An arginine on a helix of the target, a DUF6950 domain-containing protein, stands out in the binding site: a 94-residue minibinder surrounds it with two acidic and two aromatic side chains. All structures and effects described here come from computation, and none has been measured.

Target sequence: MFEKVKEVVEDYKGKDHVRGLRDCNLMVLKIFDEENYEKMRGRYSTITGGIRASKRAYGVVSMYEYLVKNNDFKEVPKDFIQPFDVIAFPESHNIYLCLGQLWFGVNDFDEFGVISPSDYADGNYMIFRKE

Starting binder: MEAEIEIDLGNIPYAIAILEKDGSEFEVFFAAEPGEHDFAIYKNDELVFVHLIKVEKVDEKLMEKIMKLGIELVENVTDFKKISIEYVDNYINN

Here is the predicted structure of the unmutated complex.
Amino acid sequence: MFEKVKEVVEDYKGKDHVRGLRDCNLMVLKIFDEENYEKMRGRYSTITGGIRASKRAYGVVSMYEYLVKNNDFKEVPKDFIQPFDVIAFPESHNIYLCLGQLWFGVNDFDEFGVISPSDYADGNYMIFRKE
Amino acid sequence: MEAEIEIDLGNIPYAIAILEKDGSEFEVFFAAEPGEHDFAIYKNDELVFVHLIKVEKVDEKLMEKIMKLGIELVENVTDFKKISIEYVDNYINN
């Protein structure tokens, strides 16, 4: 698990967000569900194309619904967040990976990088952990 | 031609209509993200039509209307590249 997370984070860091090739949903799948990652990668380039691909690949249309309905993931209270937990914002559909004191995801410049959790401390998000 | 229609108003609202015509399978797909929304038609899993829809709210009535439009286009159109964007926009907004 740690080696896979490190590999994916190092591959993504500093690179542009590119829908269908390097995006937050693909990041989570590449780390935690390589079978569905392979079903999804390269299959879309638009928002609607991605939603359709998700529905066809794993039966739901958002990463949030994937995390809620996947038996391998459990919701974790915010105070118990740990490295490699997945942070999901149900309303904005934003997805981040916890690295410890910092999160990893797409920043305001549409690039993958490290972000501060303090910018989202009061946000409506949930935390999921793969067992 | 009878279409199978699914409408879901959940986390990401979407609608899908699947129908067969002349040995080909067509899928009409619409999904709502904040902002602009794509309406698309696939023939045997190949994208043959896409149009961005600008609406403030997406509800079940709009999704039913979009699905009906998509089914009508599949049933009546032979060249999807010649579909009038004005016709589509007028249908959706009226």
């Amino acid at each position: 698990m740690f080696e896979k997370v490190k590999e994916v984070v190092e591959d993504y860091k500093g690179k542009d967000h590119v829908r269908g090739l390097r995006d937050c949903n693909l990041m989570v799948l590449k780390i935690f569900d390589e079978e569905n990652y392979e079903k999804m990668r390269g299959r879309y380039s638009t928002i609607t194309g991605g939603i359709r691909a998700s529905k066809r690949a794993y039966g739901v249309v958002s990463m949030y619904e994937y995390l809620v309905k996947n038996n391998d993931f459990k919701e974790v209270p915010k105070d118990f967040i740990q490295p490699f937990d997945v942070i999901a914002f149900p309303e904005s559909h934003n997805i981040y990976l916890c690295l410890g004191q910092l999160w990893f995801g797409v920043n305001d410049f549409d690039e993958f990088g490290v972000i501060s959790p303090s910018d989202y401390a009061d946000g409506n998000y949930m935390i999921f952990r793969k067992e | 031609m009878e279409a199978e229609i699914e409408i879901d108003l959940g986390n990401i609202p979407y609608a899908i209509a699947i129908l067969e015509k002349d040995g080909s399978e067509f899928e009409v797909f619409f999904a709502a993200e904040p902002g602009e929304h794509d309406f698309a038609i696939y023939k045997n899993d190949e994208l043959v039509f896409v149009h961005l829809i600008k609406v403030e709210k997406v509800d079940e009535k709009l999704m039913e209307k979009i699905m009906k439009l998509g089914i009508e286009l599949v049933e009546n159109v032979t060249d999807f590249k010649k579909i009038s964007i004005e016709y589509v926009d007028n249908y959706i907004n009226n």

That arginine is Arg52, and its helix also carries Ile47, Thr48, Ile51 and Lys55. The binder lays its strands against this helix, while a loop bearing its Asn11 and Ile12 reaches the target's Val61, Ser62 and His93.

Predicted affinity after mutating the binder's Glu33 to Leu stands level with that of the starting design. In this loop, glutamate rests against the target's Ile47 and Ile51, and leucine keeps both and adds His93. A nonpolar side chain looks suited to these neighbours, but the added contact brings no clear benefit, and Glu33 stays.

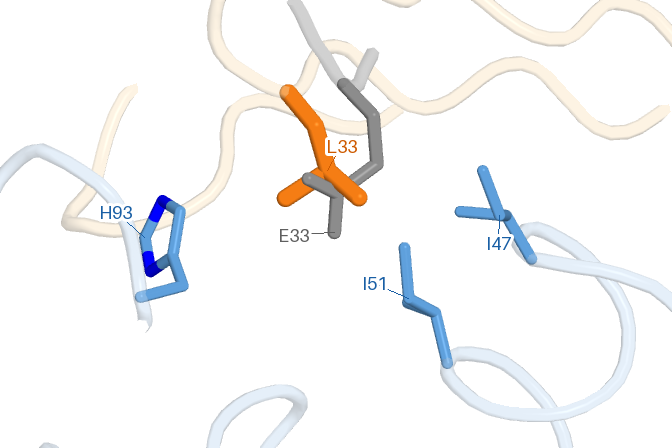
Glu33 to Leu, with the old side chain in gray, the new one in orange and the target's Ile47, Ile51 and His93 in blue. The close-ups each come from a single predicted structure, whose polar contacts are dashed; some don't hold up in repeat predictions, and the text doesn't count them.

Glu6 to Asp, on the binder's first strand, is a predicted loss for binding. Glutamate forms a salt bridge with the target's Lys55, whereas the aspartate variant cannot be placed reliably. The charge is the same, so the likely problem is reach: aspartate is one methylene shorter.

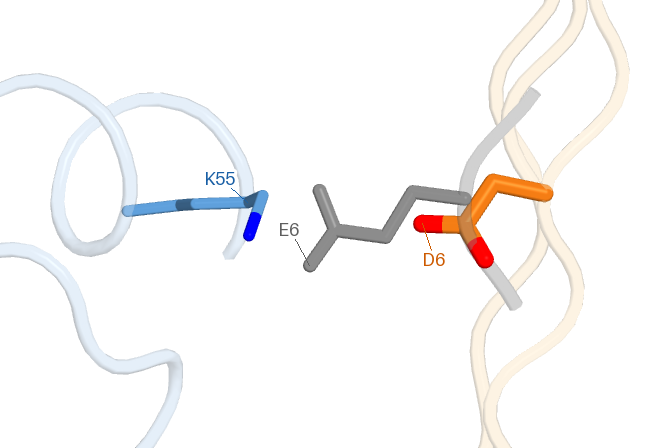
Glu6 to Asp, shown with the target's Lys55.

What Asp38 to Arg produces is weaker modelled binding. From the binder's fourth strand, aspartate touches the target's Thr48 and hydrogen-bonds to it. The variant has no dependable structure, but a long, positive side chain is probably a poor substitute for a small hydrogen-bond acceptor facing an already basic helix.

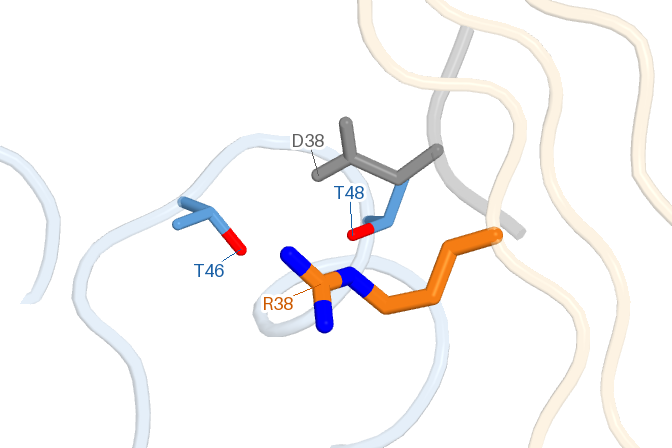
Asp38 to Arg, with the target's Thr46 and Thr48.

With Tyr42 changed to Trp, on the same binder strand, computed affinity is about that of the best design so far. Tyrosine lies against the target's Arg52, and the larger indole also covers Thr48 and Gly49. Touching more surface does not by itself improve a design, and the mutation is set aside.

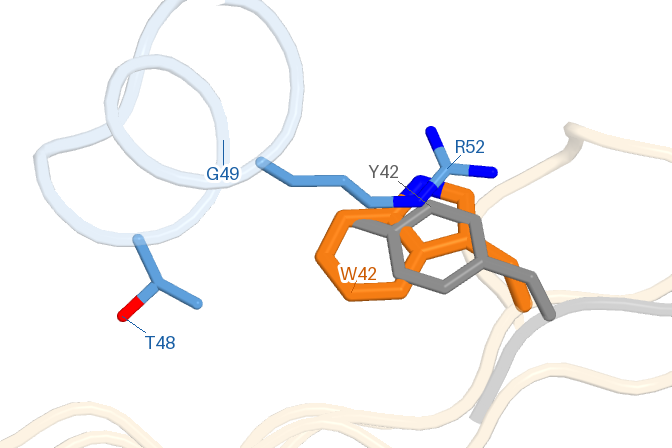
Tyr42 to Trp, with the target's Thr48, Gly49 and Arg52.

Mutating the binder's Ile12 to Asn is expected to cost binding. Isoleucine nestles among the target's Ile51, Val61, Ser62 and His93, and with asparagine the arrangement becomes uncertain. The two are similar in size, which suggests that this partly nonpolar patch cannot repay a polar amide for the water it must shed.

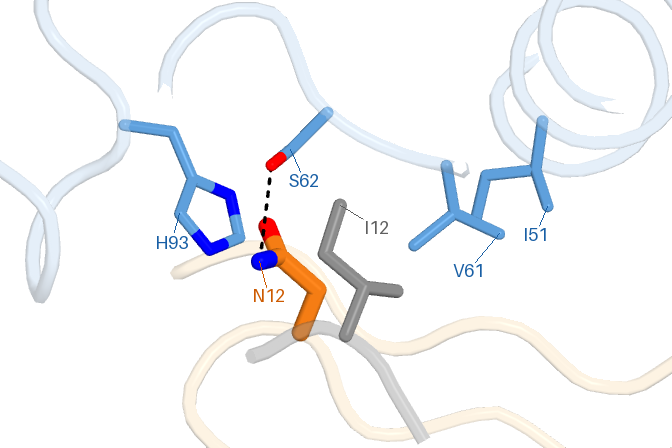
Ile12 to Asn, with the target's Ile51, Val61, Ser62 and His93.

Phe29 to Met, on the binder's third strand, produces tighter predicted binding. Both side chains meet the target's Thr48, Ile51 and Arg52, so the flexible methionine may simply fit the helix better than a rigid ring.

Contacts also shift elsewhere. The binder's Asn11 gains a backbone hydrogen bond to the target's His93, its Tyr14 packs against Ile51 in place of Lys55, and its Ala31 reaches Ile47. Meanwhile, binder Ile12 leaves target Ile51, and binder Glu27 loses its salt bridge to Arg56. Met29 is carried forward.

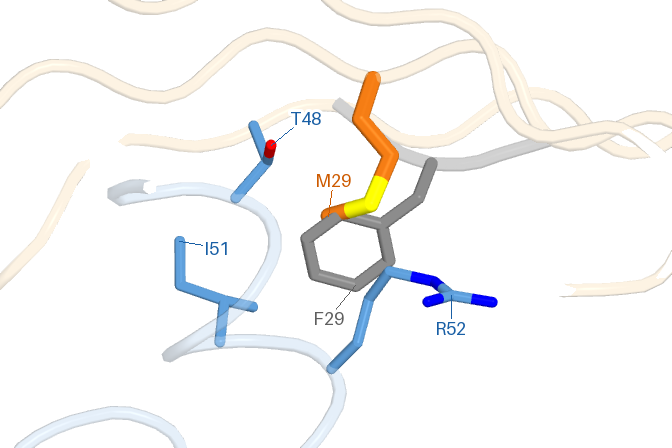
Phe29 to Met, with the target's Thr48, Ile51 and Arg52.

Modelled affinity after changing this Met29 to Glu falls far below that of the best design so far. Methionine's packing against the target's Thr48, Ile51 and Arg52 gives way to an unresolved arrangement. An acid near arginine may look attractive, but the cost of burying a charge against Ile51 probably outweighs any pairing.

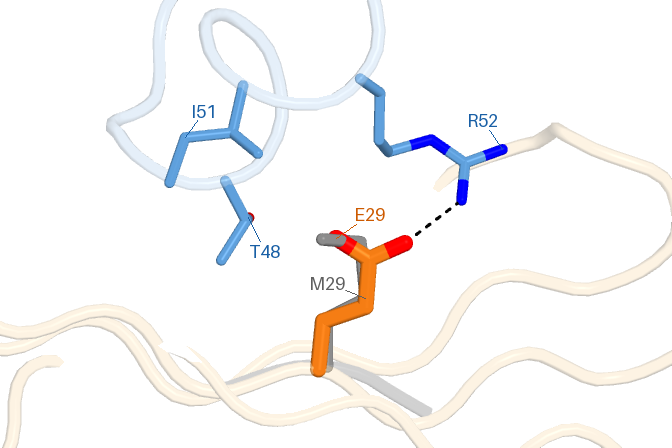
Met29 to Glu, with the target's Thr48, Ile51 and Arg52.

Asn11 to Lys is a computed loss for binding. In the binder's loop, asparagine hydrogen-bonds to the target's Ser62 and the backbone of Pro90, and lies against Ser62, Tyr64 and Glu65. Lysine touches Tyr64 and Pro90 and retains the backbone bond to His93, but gives up the other two hydrogen bonds. The short amide, able to both donate and accept, seems the better match, even though binder Ala31 now meets target Thr48.

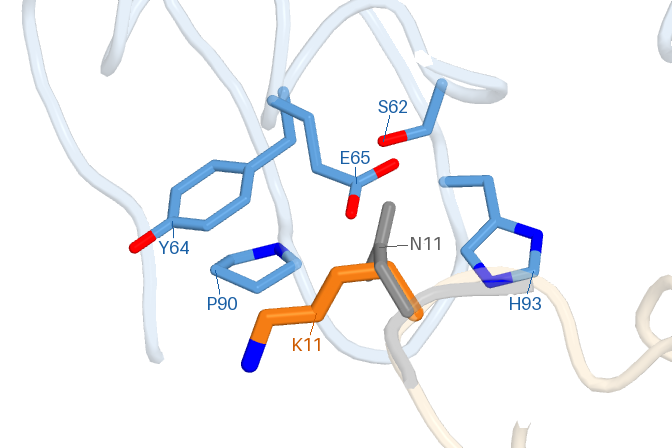
Asn11 to Lys, with the target's Ser62, Tyr64, Glu65, Pro90 and His93.

Glu36 to Gln, in a binder loop, leaves predicted binding essentially unaltered. Glutamate forms a salt bridge with the target's Arg19 and rests on Ile47, while glutamine only grazes them. The bridge apparently contributes little, as is common when water competes for the charges. Glu36 remains.

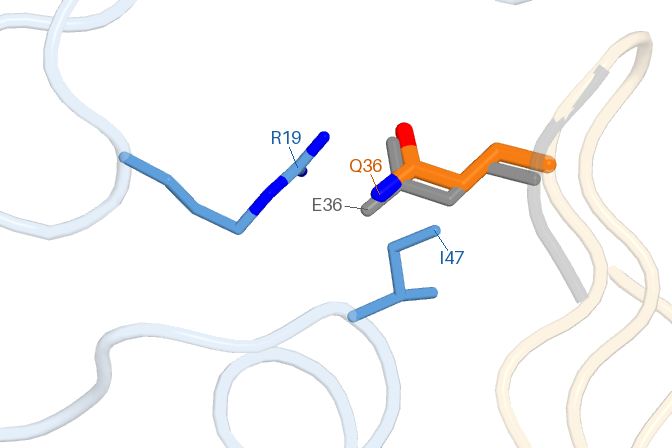
Glu36 to Gln, with the target's Arg19 and Ile47.

After mutation of the binder's Tyr42 to Asp, expected affinity is far lower than that of the best design so far. In that design, tyrosine hydrogen-bonds to the target's Thr46, Thr48 and the backbone of Gly49, as well as leaning on Arg52. The aspartate variant finds no convincing placement. Since tryptophan is tolerated in the starting design, the reach and surface of a large ring probably matter more than the hydroxyl alone.

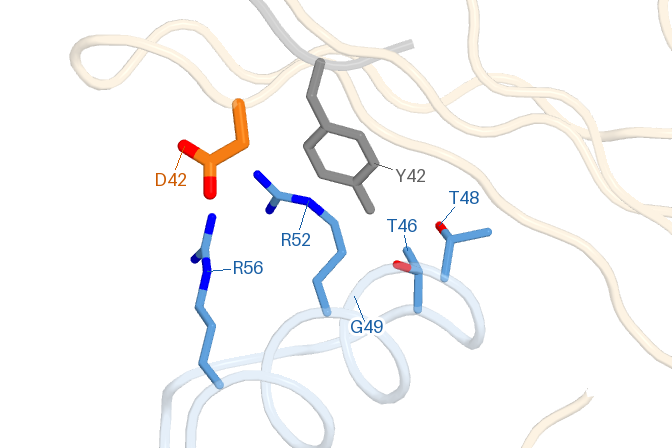
Tyr42 to Asp, laid onto the earlier design's pose, with the target's Thr46, Thr48, Gly49, Arg52 and Arg56.

Glu27 to Asp, on the binder's third strand, is binding-neutral in the prediction. The shorter acid keeps the salt bridge with the target's Arg52 and also packs against it, while binder Glu33 gains a bridge to target Arg19. Unlike position 6, this one seems to accept either length. Glu27 is retained.

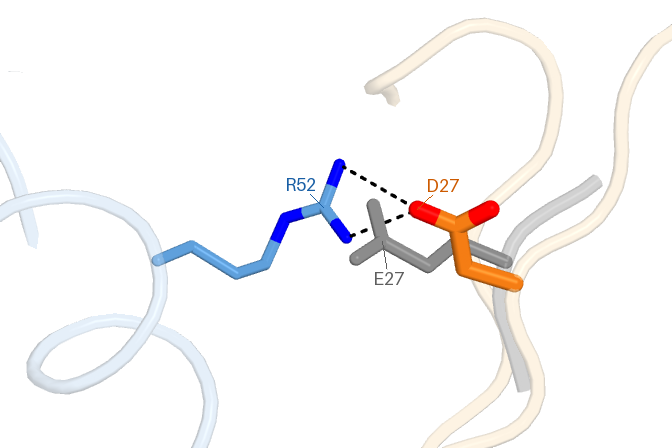
Glu27 to Asp, with the target's Arg52.

What the binder's Asp38 to Glu produces is tighter computed binding. Aspartate here touches the target's Ile47 and Thr48, hydrogen-bonding to both backbones and to the Thr48 side chain. Glutamate preserves all of this and also contacts Thr46. Backbone NH groups exposed at the start of a helix suit a carboxylate, and the extra methylene may let it sit more comfortably. Although binder Ala31 loses contact with target Ile47, and binder Glu33 no longer packs against His93, Glu38 joins Met29 in the best design so far.

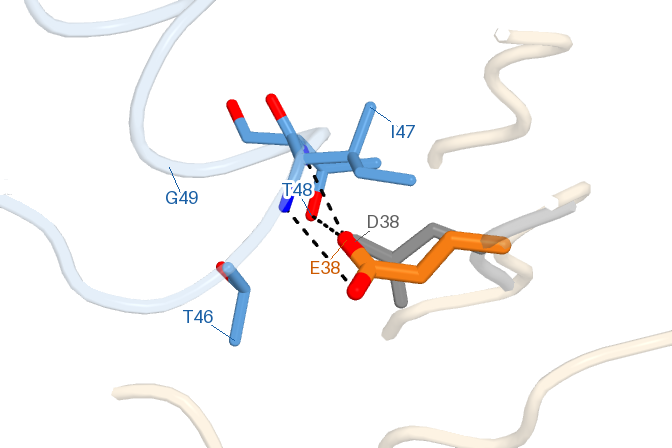
Asp38 to Glu, with the target's Thr46, Ile47, Thr48 and Gly49.

Predicted affinity after changing the binder's Glu27 to Phe stands far below that of the best design so far. The salt bridge to the target's Arg52 disappears, and the ring scarcely reaches the arginine. Together with the tolerance of aspartate, this points to negative charge as the useful property here, though the ring's bulk may also hurt.

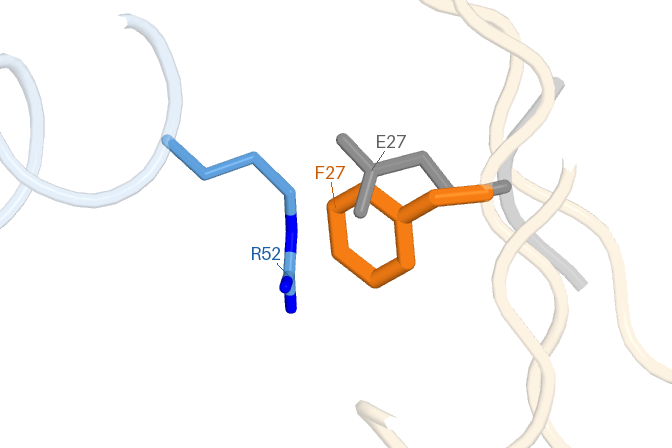
Glu27 to Phe, with the target's Arg52.

The binder's Ile12 to Val is about neutral for modelled binding. Of isoleucine's target partners, Val61, Ser62 and His93, valine keeps only His93, and binder Asn11 slips away from Glu65. Set beside the asparagine variant, this suggests that nonpolar character matters more than exact size. Ile12 stays.

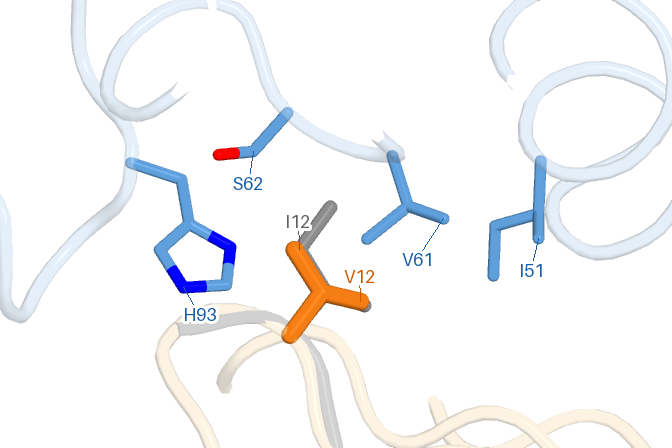
Ile12 to Val, with the target's Ile51, Val61, Ser62 and His93.

Tyr14 to Phe, on the binder's second strand, produces little change in expected binding. Removing the hydroxyl removes a hydrogen bond to the target's Lys55, but the ring still lies on Ile51 and Val61 and appears to do most of the work. The mutation is not kept.

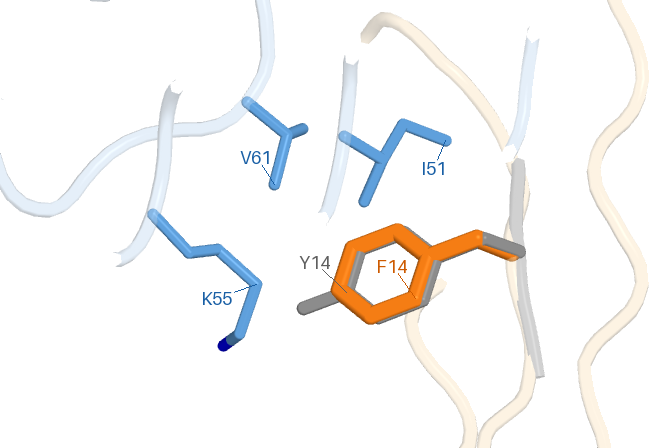
Tyr14 to Phe, with the target's Ile51, Lys55 and Val61.

Computed affinity after mutating the binder's Glu33 to Ile rises above that of the best design so far. Glutamate touches the target's Ile47 and hydrogen-bonds to His93, whereas isoleucine packs against both. Elsewhere, binder Asn11 switches its backbone hydrogen bond from target His93 to Glu65, and binder Pro34 loses contact with Ser92 and His93.

Nonpolar character alone does not explain the result, because leucine here makes no clear difference. Isoleucine's branching may fit better, but the two mutations are made in different backgrounds, so shape cannot be separated from context. Ile33 is kept.

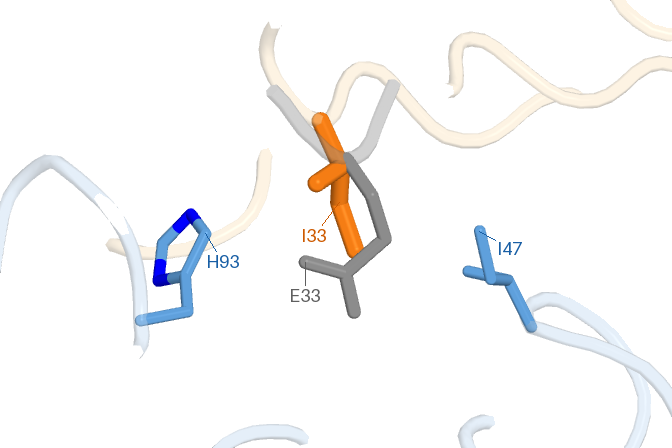
Glu33 to Ile, with the target's Ile47 and His93.

The best design overall carries Phe29 to Met, Asp38 to Glu and Glu33 to Ile. It is predicted to bind far better than the start, with a confidently modelled interface.

Final binder: MEAEIEIDLGNIPYAIAILEKDGSEFEVMFAAIPGEHEFAIYKNDELVFVHLIKVEKVDEKLMEKIMKLGIELVENVTDFKKISIEYVDNYINN

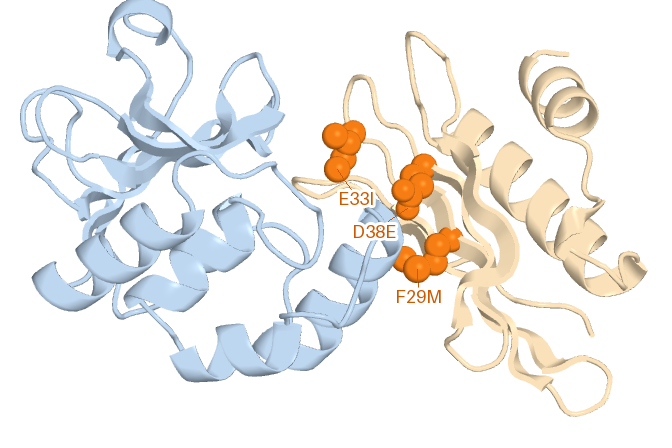
The whole final complex, with the target in pale blue, the binder in pale orange and the side chains of Met29, Ile33 and Glu38 as orange spheres.

Against this target, the predictions favor nonpolar packing along the helix, flanked by well-placed acids. On the binder, that means methionine at 29 against the target's Thr48, Ile51 and Arg52, isoleucine at 33 against Ile47 and His93, and a large aromatic at 42 beside Arg52. Position 27 takes either acid to pair with Arg52, while glutamate does better than aspartate at 38, facing the start of the helix, and at 6, at least in the starting design. Near the target's Val61 and Ser62, the favored binder residues are asparagine at 11, a branched nonpolar side chain at 12, and tyrosine or phenylalanine at 14.

The predictions disfavor an acid at 29 or 42, a long positive side chain at 11 or 38, a polar amide at 12, and an aromatic ring in place of the acid at 27. The hydroxyl at 14 and the charge at 36 each appear dispensable.